Designing a minibinder against an archaeal winged helix protein

The target is a winged helix DNA-binding domain-containing protein from Archaea.

Target sequence: MEKFVEETLPIPRELDPVLMNPKRFLIASLLYMLGPQTMSFIQKALKIPWGPLYTHLKRMEDEGYVRTRRVITPLGPRTMIELTERGIEAYKRLLNELQKITSLHMNSQRLGR

Starting binder sequence: DEDEDDEEEQVLFLKFFLQHPKLFRAVLRVLENKGNREAYAEFVEALEENPGDDDEDVMSVFKKFFDKLYEKLKQ

This is the structural model for those sequences.
Amino acid sequence: MEKFVEETLPIPRELDPVLMNPKRFLIASLLYMLGPQTMSFIQKALKIPWGPLYTHLKRMEDEGYVRTRRVITPLGPRTMIELTERGIEAYKRLLNELQKITSLHMNSQRLGR
Amino acid sequence: DEDEDDEEEQVLFLKFFLQHPKLFRAVLRVLENKGNREAYAEFVEALEENPGDDDEDVMSVFKKFFDKLYEKLKQ
């Protein structure tokens, strides 16, 4: 029987488990800020080894947060990664929840402002 | 297996987020205000206010990410 630690985990369920990972958070942030990007650009920007990068993108794709798209450029066809609408909404929700957590934490520490 | 490792990384990320609230507020402002150079400047300031930090892997990744983003936005 596997040990289960559901109720003792410090992560609130409102925090998306796919996007609340340091590397996947940065991938989503990059795609949100800059729009569709190639695998090569993502790899170079975040300095993530290719294997783990494929694994992270697969996790996001399985959740429906990213998709791949073939585009034709002057340099030939390229595979682009982009956030889906579902991915954009999940990312914005995560940012909002993180802001709430940060604001509540800061307010409780700064009582006598 | 990977789910278990993923949960450990998520816990560490949340702890880091809560241990550096001013930094992450600045990060969130940059992300909510795409292309805003003033928000990026606040992020750089927040990094400088965090002296002698031992969490260099996470901080280094965030700094390099936002430096790259800033360079891209200048184009």

All structures and binding effects described here are predicted by computation, and none has been measured in a laboratory.

Trial 1 applies D6S/V30A to the starting binder and is predicted to impair binding. Binder D6, in helix 1, forms salt bridges with target R24 and R59 and a hydrogen bond with target N21, while binder V30 only grazes target M33. The mutant has no reliable docked position. Losing the charge is the likelier cause, though the mutations are not tested separately.

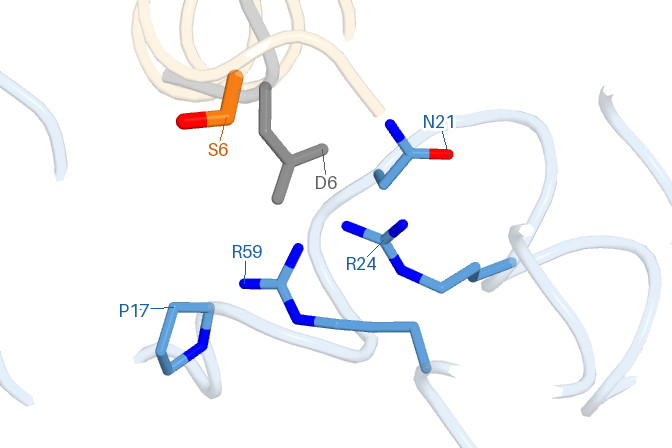
D6S beside target N21, R24 and R59, with the old side chain gray, the new one orange and target residues blue. Here and below, any dashes link polar atoms that lie close in one sampled model; some don't hold up in repeat predictions, and the text doesn't count them.

Trial 2, K34P, also made on the starting design, is predicted to be deleterious. The binder's lysine, in the loop after helix 2, lies against target Y32 and M33 and hydrogen bonds to the Y32 backbone. Proline cannot donate such a bond and restricts the loop, which may explain why no convincing complex emerges in this setting.

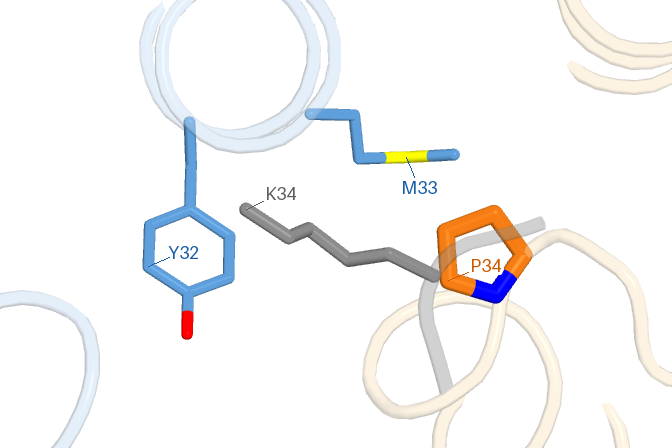
K34P beside target Y32 and M33.

In trial 3, L14Y/R25E, the modelled interface improves. Y14 in binder helix 1 keeps leucine's contacts with target L15 and M20 and also reaches I11 and P12. E25 in helix 2 rests on target T102, which the arginine hardly touched. The binder shifts, and its K34 loses the backbone hydrogen bond. Wider coverage of a nonpolar patch plausibly helps, although credit belongs to the pair. This design becomes the current lead.

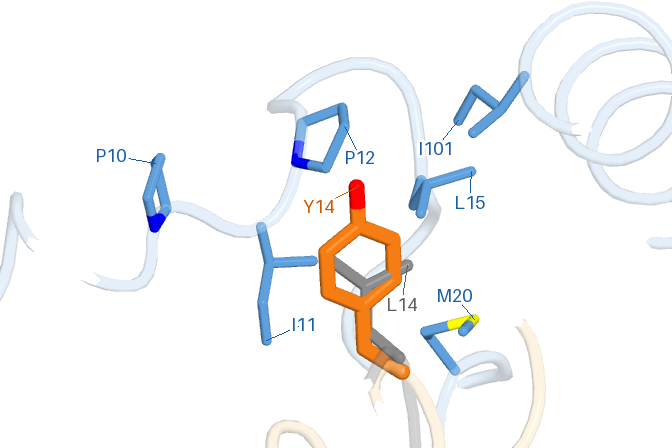
L14Y among target I11, P12, L15 and M20.

Trial 4 tests F13H, and predicted binding is much weaker. Binder F13 sits against target M20, N21, P22 and F25, and with histidine the complex can no longer be modelled with confidence. A smaller, more polar ring probably suits this largely hydrophobic site poorly.

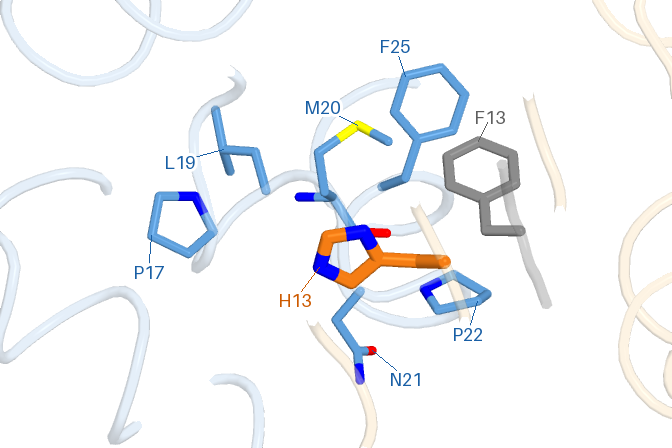
F13H among target M20, N21, P22 and F25.

Trial 5, L31I/K34P, is predicted to improve binding. At the end of binder helix 2, I31 contacts target Y32 and M33, where leucine contacted M33 and L95. P34 moves the loop's contact from target Y32 to M33, and binder E9 gains a salt bridge with target K23. Proline may cost less than in trial 2 because the lysine's hydrogen bond is already gone, or because isoleucine accommodates it. Both mutations join the current lead.

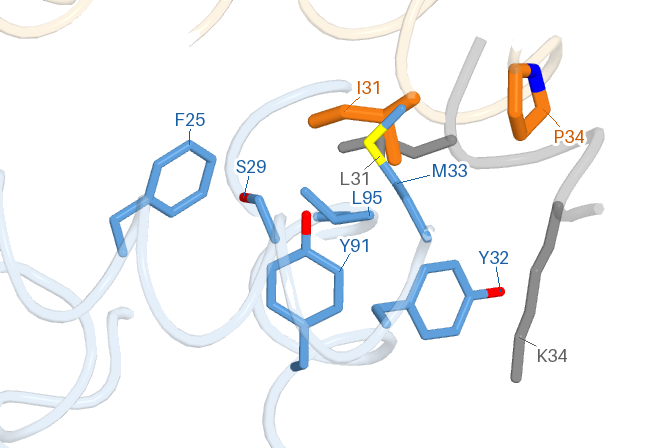
L31I and K34P near target Y32, M33 and L95.

Trial 6, D1K/F62I, is predicted to be neutral. Binder position 1 makes no lasting contact with either charge. In helix 4, isoleucine gives up the packing of F62 on target F25 and L26, and the contacts do not explain why this costs so little. The current lead stays.

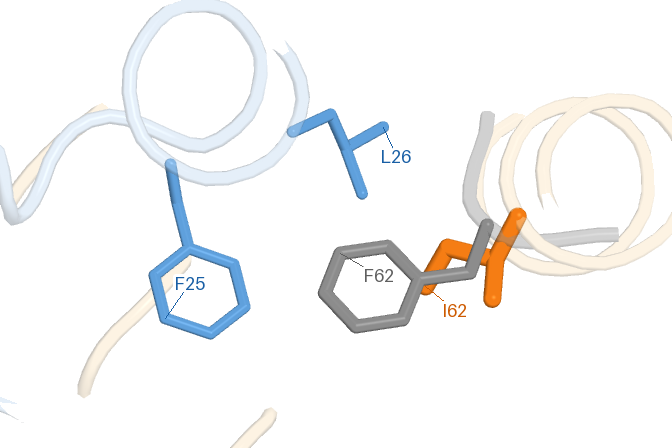
F62I beside target F25 and L26.

With F17Y/F65Y in trial 7, predicted binding is about the same. Binder Y17 keeps its packing on target L98 and I101 and adds hydrogen bonds to T102 and the L98 backbone. Binder Y65 retains target L30 and exchanges L26 for M33 and A45. Losses elsewhere, including the salt bridge to target K23, may offset the new bonds. Neither tyrosine is kept.

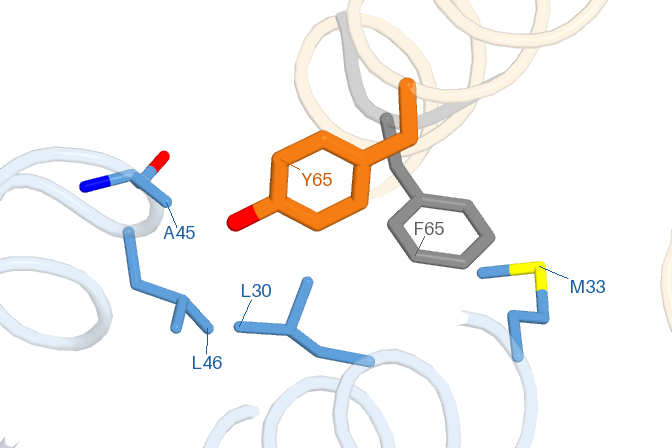
F65Y near target L30, M33, A45 and L46, with the old binder laid onto the new pose.

In trial 8, Y14I, the modelled interface deteriorates. The binder's isoleucine still touches target L15 and M20 but falls short of I11 and P12, much like the original leucine. This single change suggests that the reach of the aromatic ring matters here.

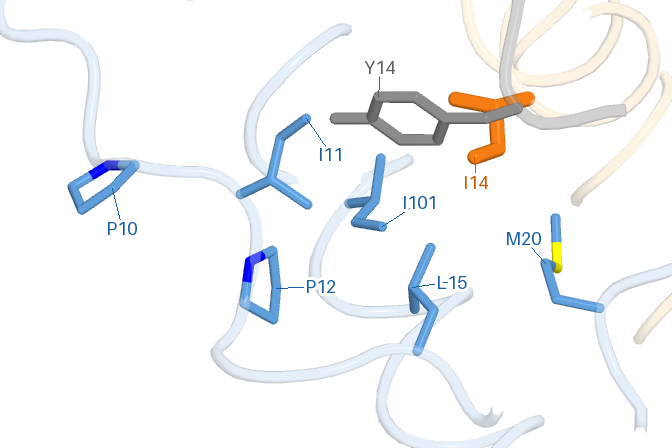
Y14I among target I11, P12, L15 and M20.

Trial 9, Q10F/F65Y, is predicted to be strongly deleterious. Binder F10 spreads over target I11, L15, P17 and M20 but forfeits glutamine's hydrogen bond to the P17 backbone. Binder Y65 again leaves target L26, and the salt bridge to target K23 disappears. Since F65Y was tolerated alongside F17Y, suspicion falls on Q10F, where added packing may not repay the loss of a backbone partner.

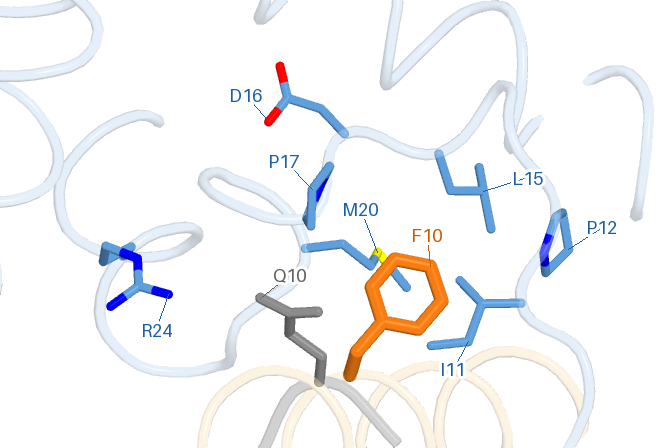
Q10F near target I11, L15, P17 and M20.

Trial 10 introduces K15R/E25Q and leaves predicted binding essentially unchanged. Binder position 15 loses its contact with target L9, while Q25 gains a hydrogen bond to target T102. These peripheral changes may cancel or simply matter little, and neither is carried forward.

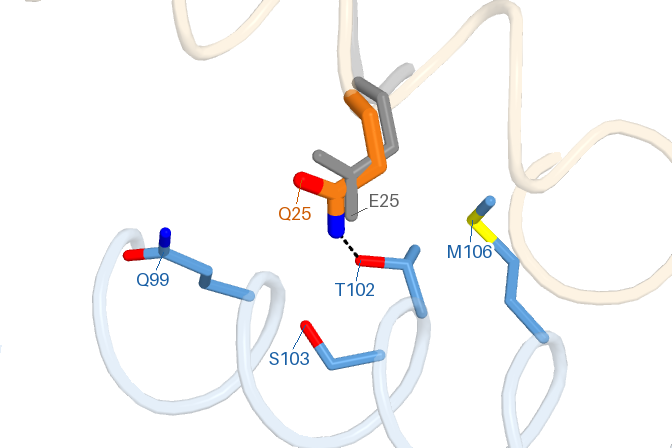
E25Q near target Q99, T102 and M106.

For F24Y/L69Q, in trial 11, predicted binding is weaker. Y24 in binder helix 2 keeps target L98 but trades F25 for Q99. In helix 4, Q69 abandons the leucine's packing on target M33 and L34, and the binder shifts. Both mutations bring polar groups to hydrophobic surfaces, so either could be responsible.

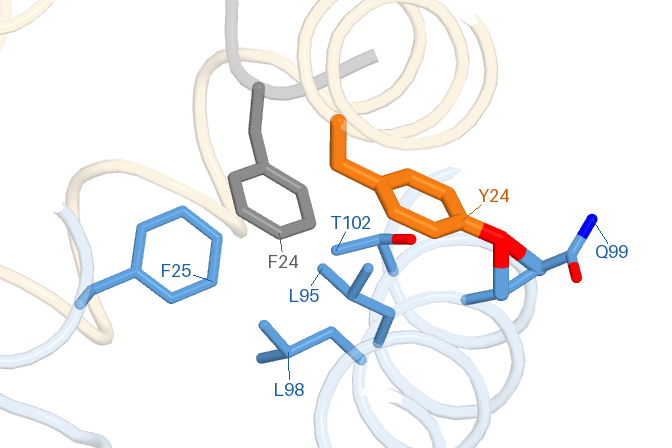
F24Y near target F25, L98 and Q99.

Trial 12, D6Y/Y14N, is predicted to impair binding severely. It removes both the binder's charge facing target R24 and R59 and its ring covering target I11, P12, L15 and M20. No dependable binding arrangement remains, in keeping with trials 1 and 8, although each mutation's share is unknown.

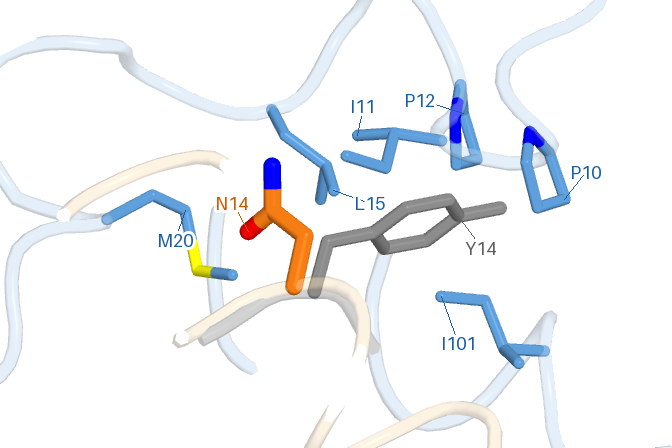
Y14N among target I11, P12, L15 and M20.

Trial 13 combines F13Y/F65W, and the modelled interface deteriorates. Binder Y13 keeps target M20, P22 and F25 but loses N21. Binder W65 adds target S29, M33 and L46 to L26 and L30, yet its neighbours K68 and L69 lose target A45 and M33. The indole may crowd helix 4, or position 13 may again resist a more polar ring.

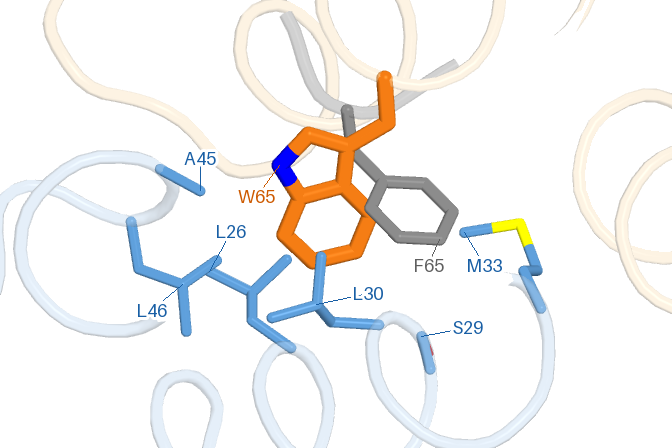
F65W among target L26, S29, L30, M33 and L46, with the old binder laid onto the new pose.

Trial 14, L28F/K68F, is predicted to be strongly beneficial. F28 in binder helix 2 adds target L98 to the leucine's contacts with L95 and Q99. F68 in helix 4 covers target F41, K44 and A45, where lysine touched only A45. The rings probably bury more nonpolar surface on two separate target helices, and F68 also removes a positive charge near target K44. Their separate contributions are unresolved, and both enter the current lead.

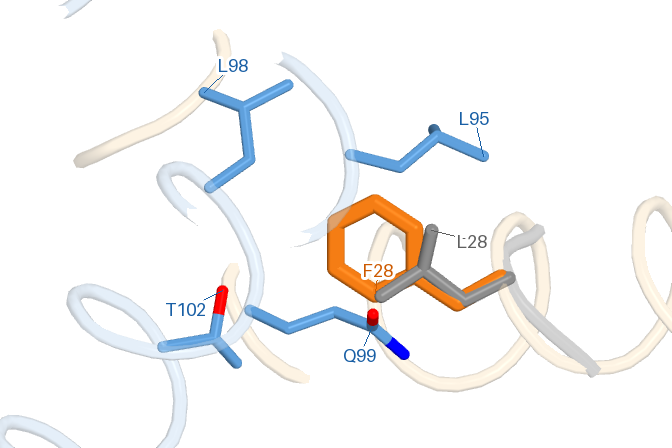
L28F beside target L95, L98 and Q99.

After D6Q/I31Y in trial 15, predicted binding is far weaker. Binder Q6 loses the salt bridges with target R24 and R59. Binder Y31 gains a hydrogen bond to target S29 and keeps M33, Y91 and L95, but leaves Y32. Every replacement of D6 has accompanied a setback, which points to the charge, though the bulkier tyrosine may contribute.

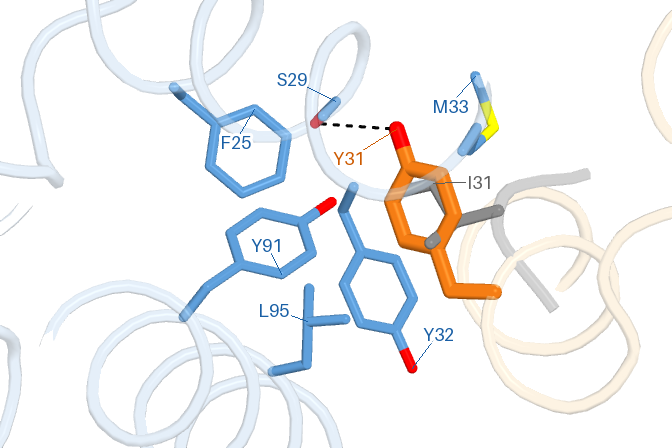
I31Y among target S29, Y32, M33, Y91 and L95.

Trial 16, Q10S, is predicted to be beneficial. The binder's glutamine lies on target P17 and hydrogen bonds to its backbone, whereas serine bonds to the backbone of target M20. A short polar side chain may secure such a bond with less loss of flexibility, and unlike phenylalanine it can still make one. S10 joins the current lead.

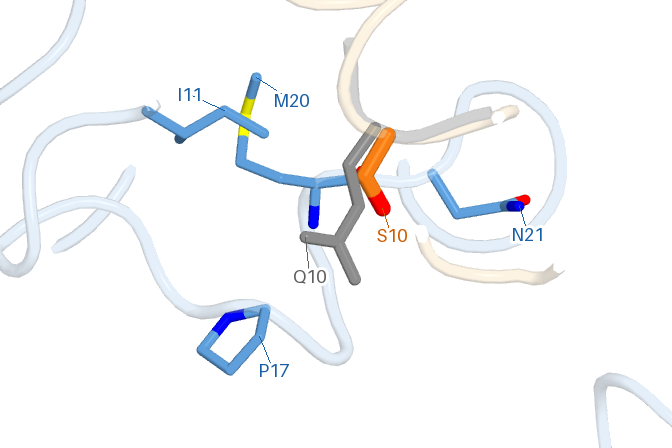
Q10S near target P17, M20 and N21.

Trial 17, K64E, is predicted to be neutral. Either side chain in binder helix 4 rests against target K47. Although the charges are now opposite, no salt bridge appears, and the current lead is retained.

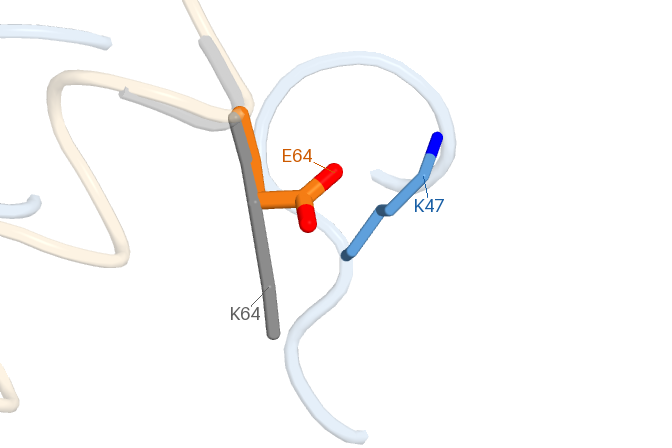
K64E beside target K47.

The best design is the one from trial 16, carrying Q10S/L14Y/R25E/L28F/L31I/K34P/K68F. Its interface is modelled with confidence, and its predicted binding is far stronger than that of the starting binder.

Final binder sequence: DEDEDDEEESVLFYKFFLQHPKLFEAVFRVIENPGNREAYAEFVEALEENPGDDDEDVMSVFKKFFDFLYEKLKQ

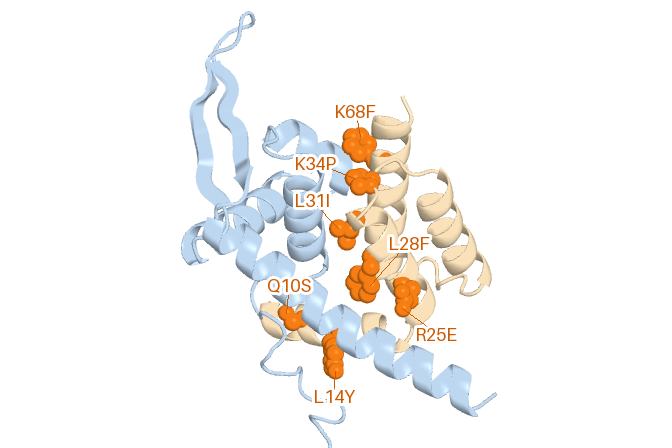
The final complex, with the target pale blue, the binder pale orange and side chains that differ from the start as orange spheres.

Against this target, the predictions favor broad hydrophobic packing with a few polar anchors. In binder helix 1, they favor an acid at position 6 facing target R24, a small hydrogen-bonding residue at 10 for the target M20 backbone, phenylalanine at 13 against target P22 and F25, and tyrosine at 14 reaching target I11 and P12. On the evidence of paired mutations, they also favor phenylalanine at binder position 28 over target L95 and L98, isoleucine at 31 with proline at 34 around target M33, and phenylalanine at 68 beside target F41. Binder F65 and L69 complete the nonpolar face against target L26, L30, M33 and L34.

The predictions argue against a more polar ring at binder position 13 or a shorter side chain at 14. Less directly, they discourage losing the charge at 6, adding bulk at 10, 31 or 65, and making 69 polar. Extra contacts or hydrogen bonds do not by themselves ensure stronger predicted binding.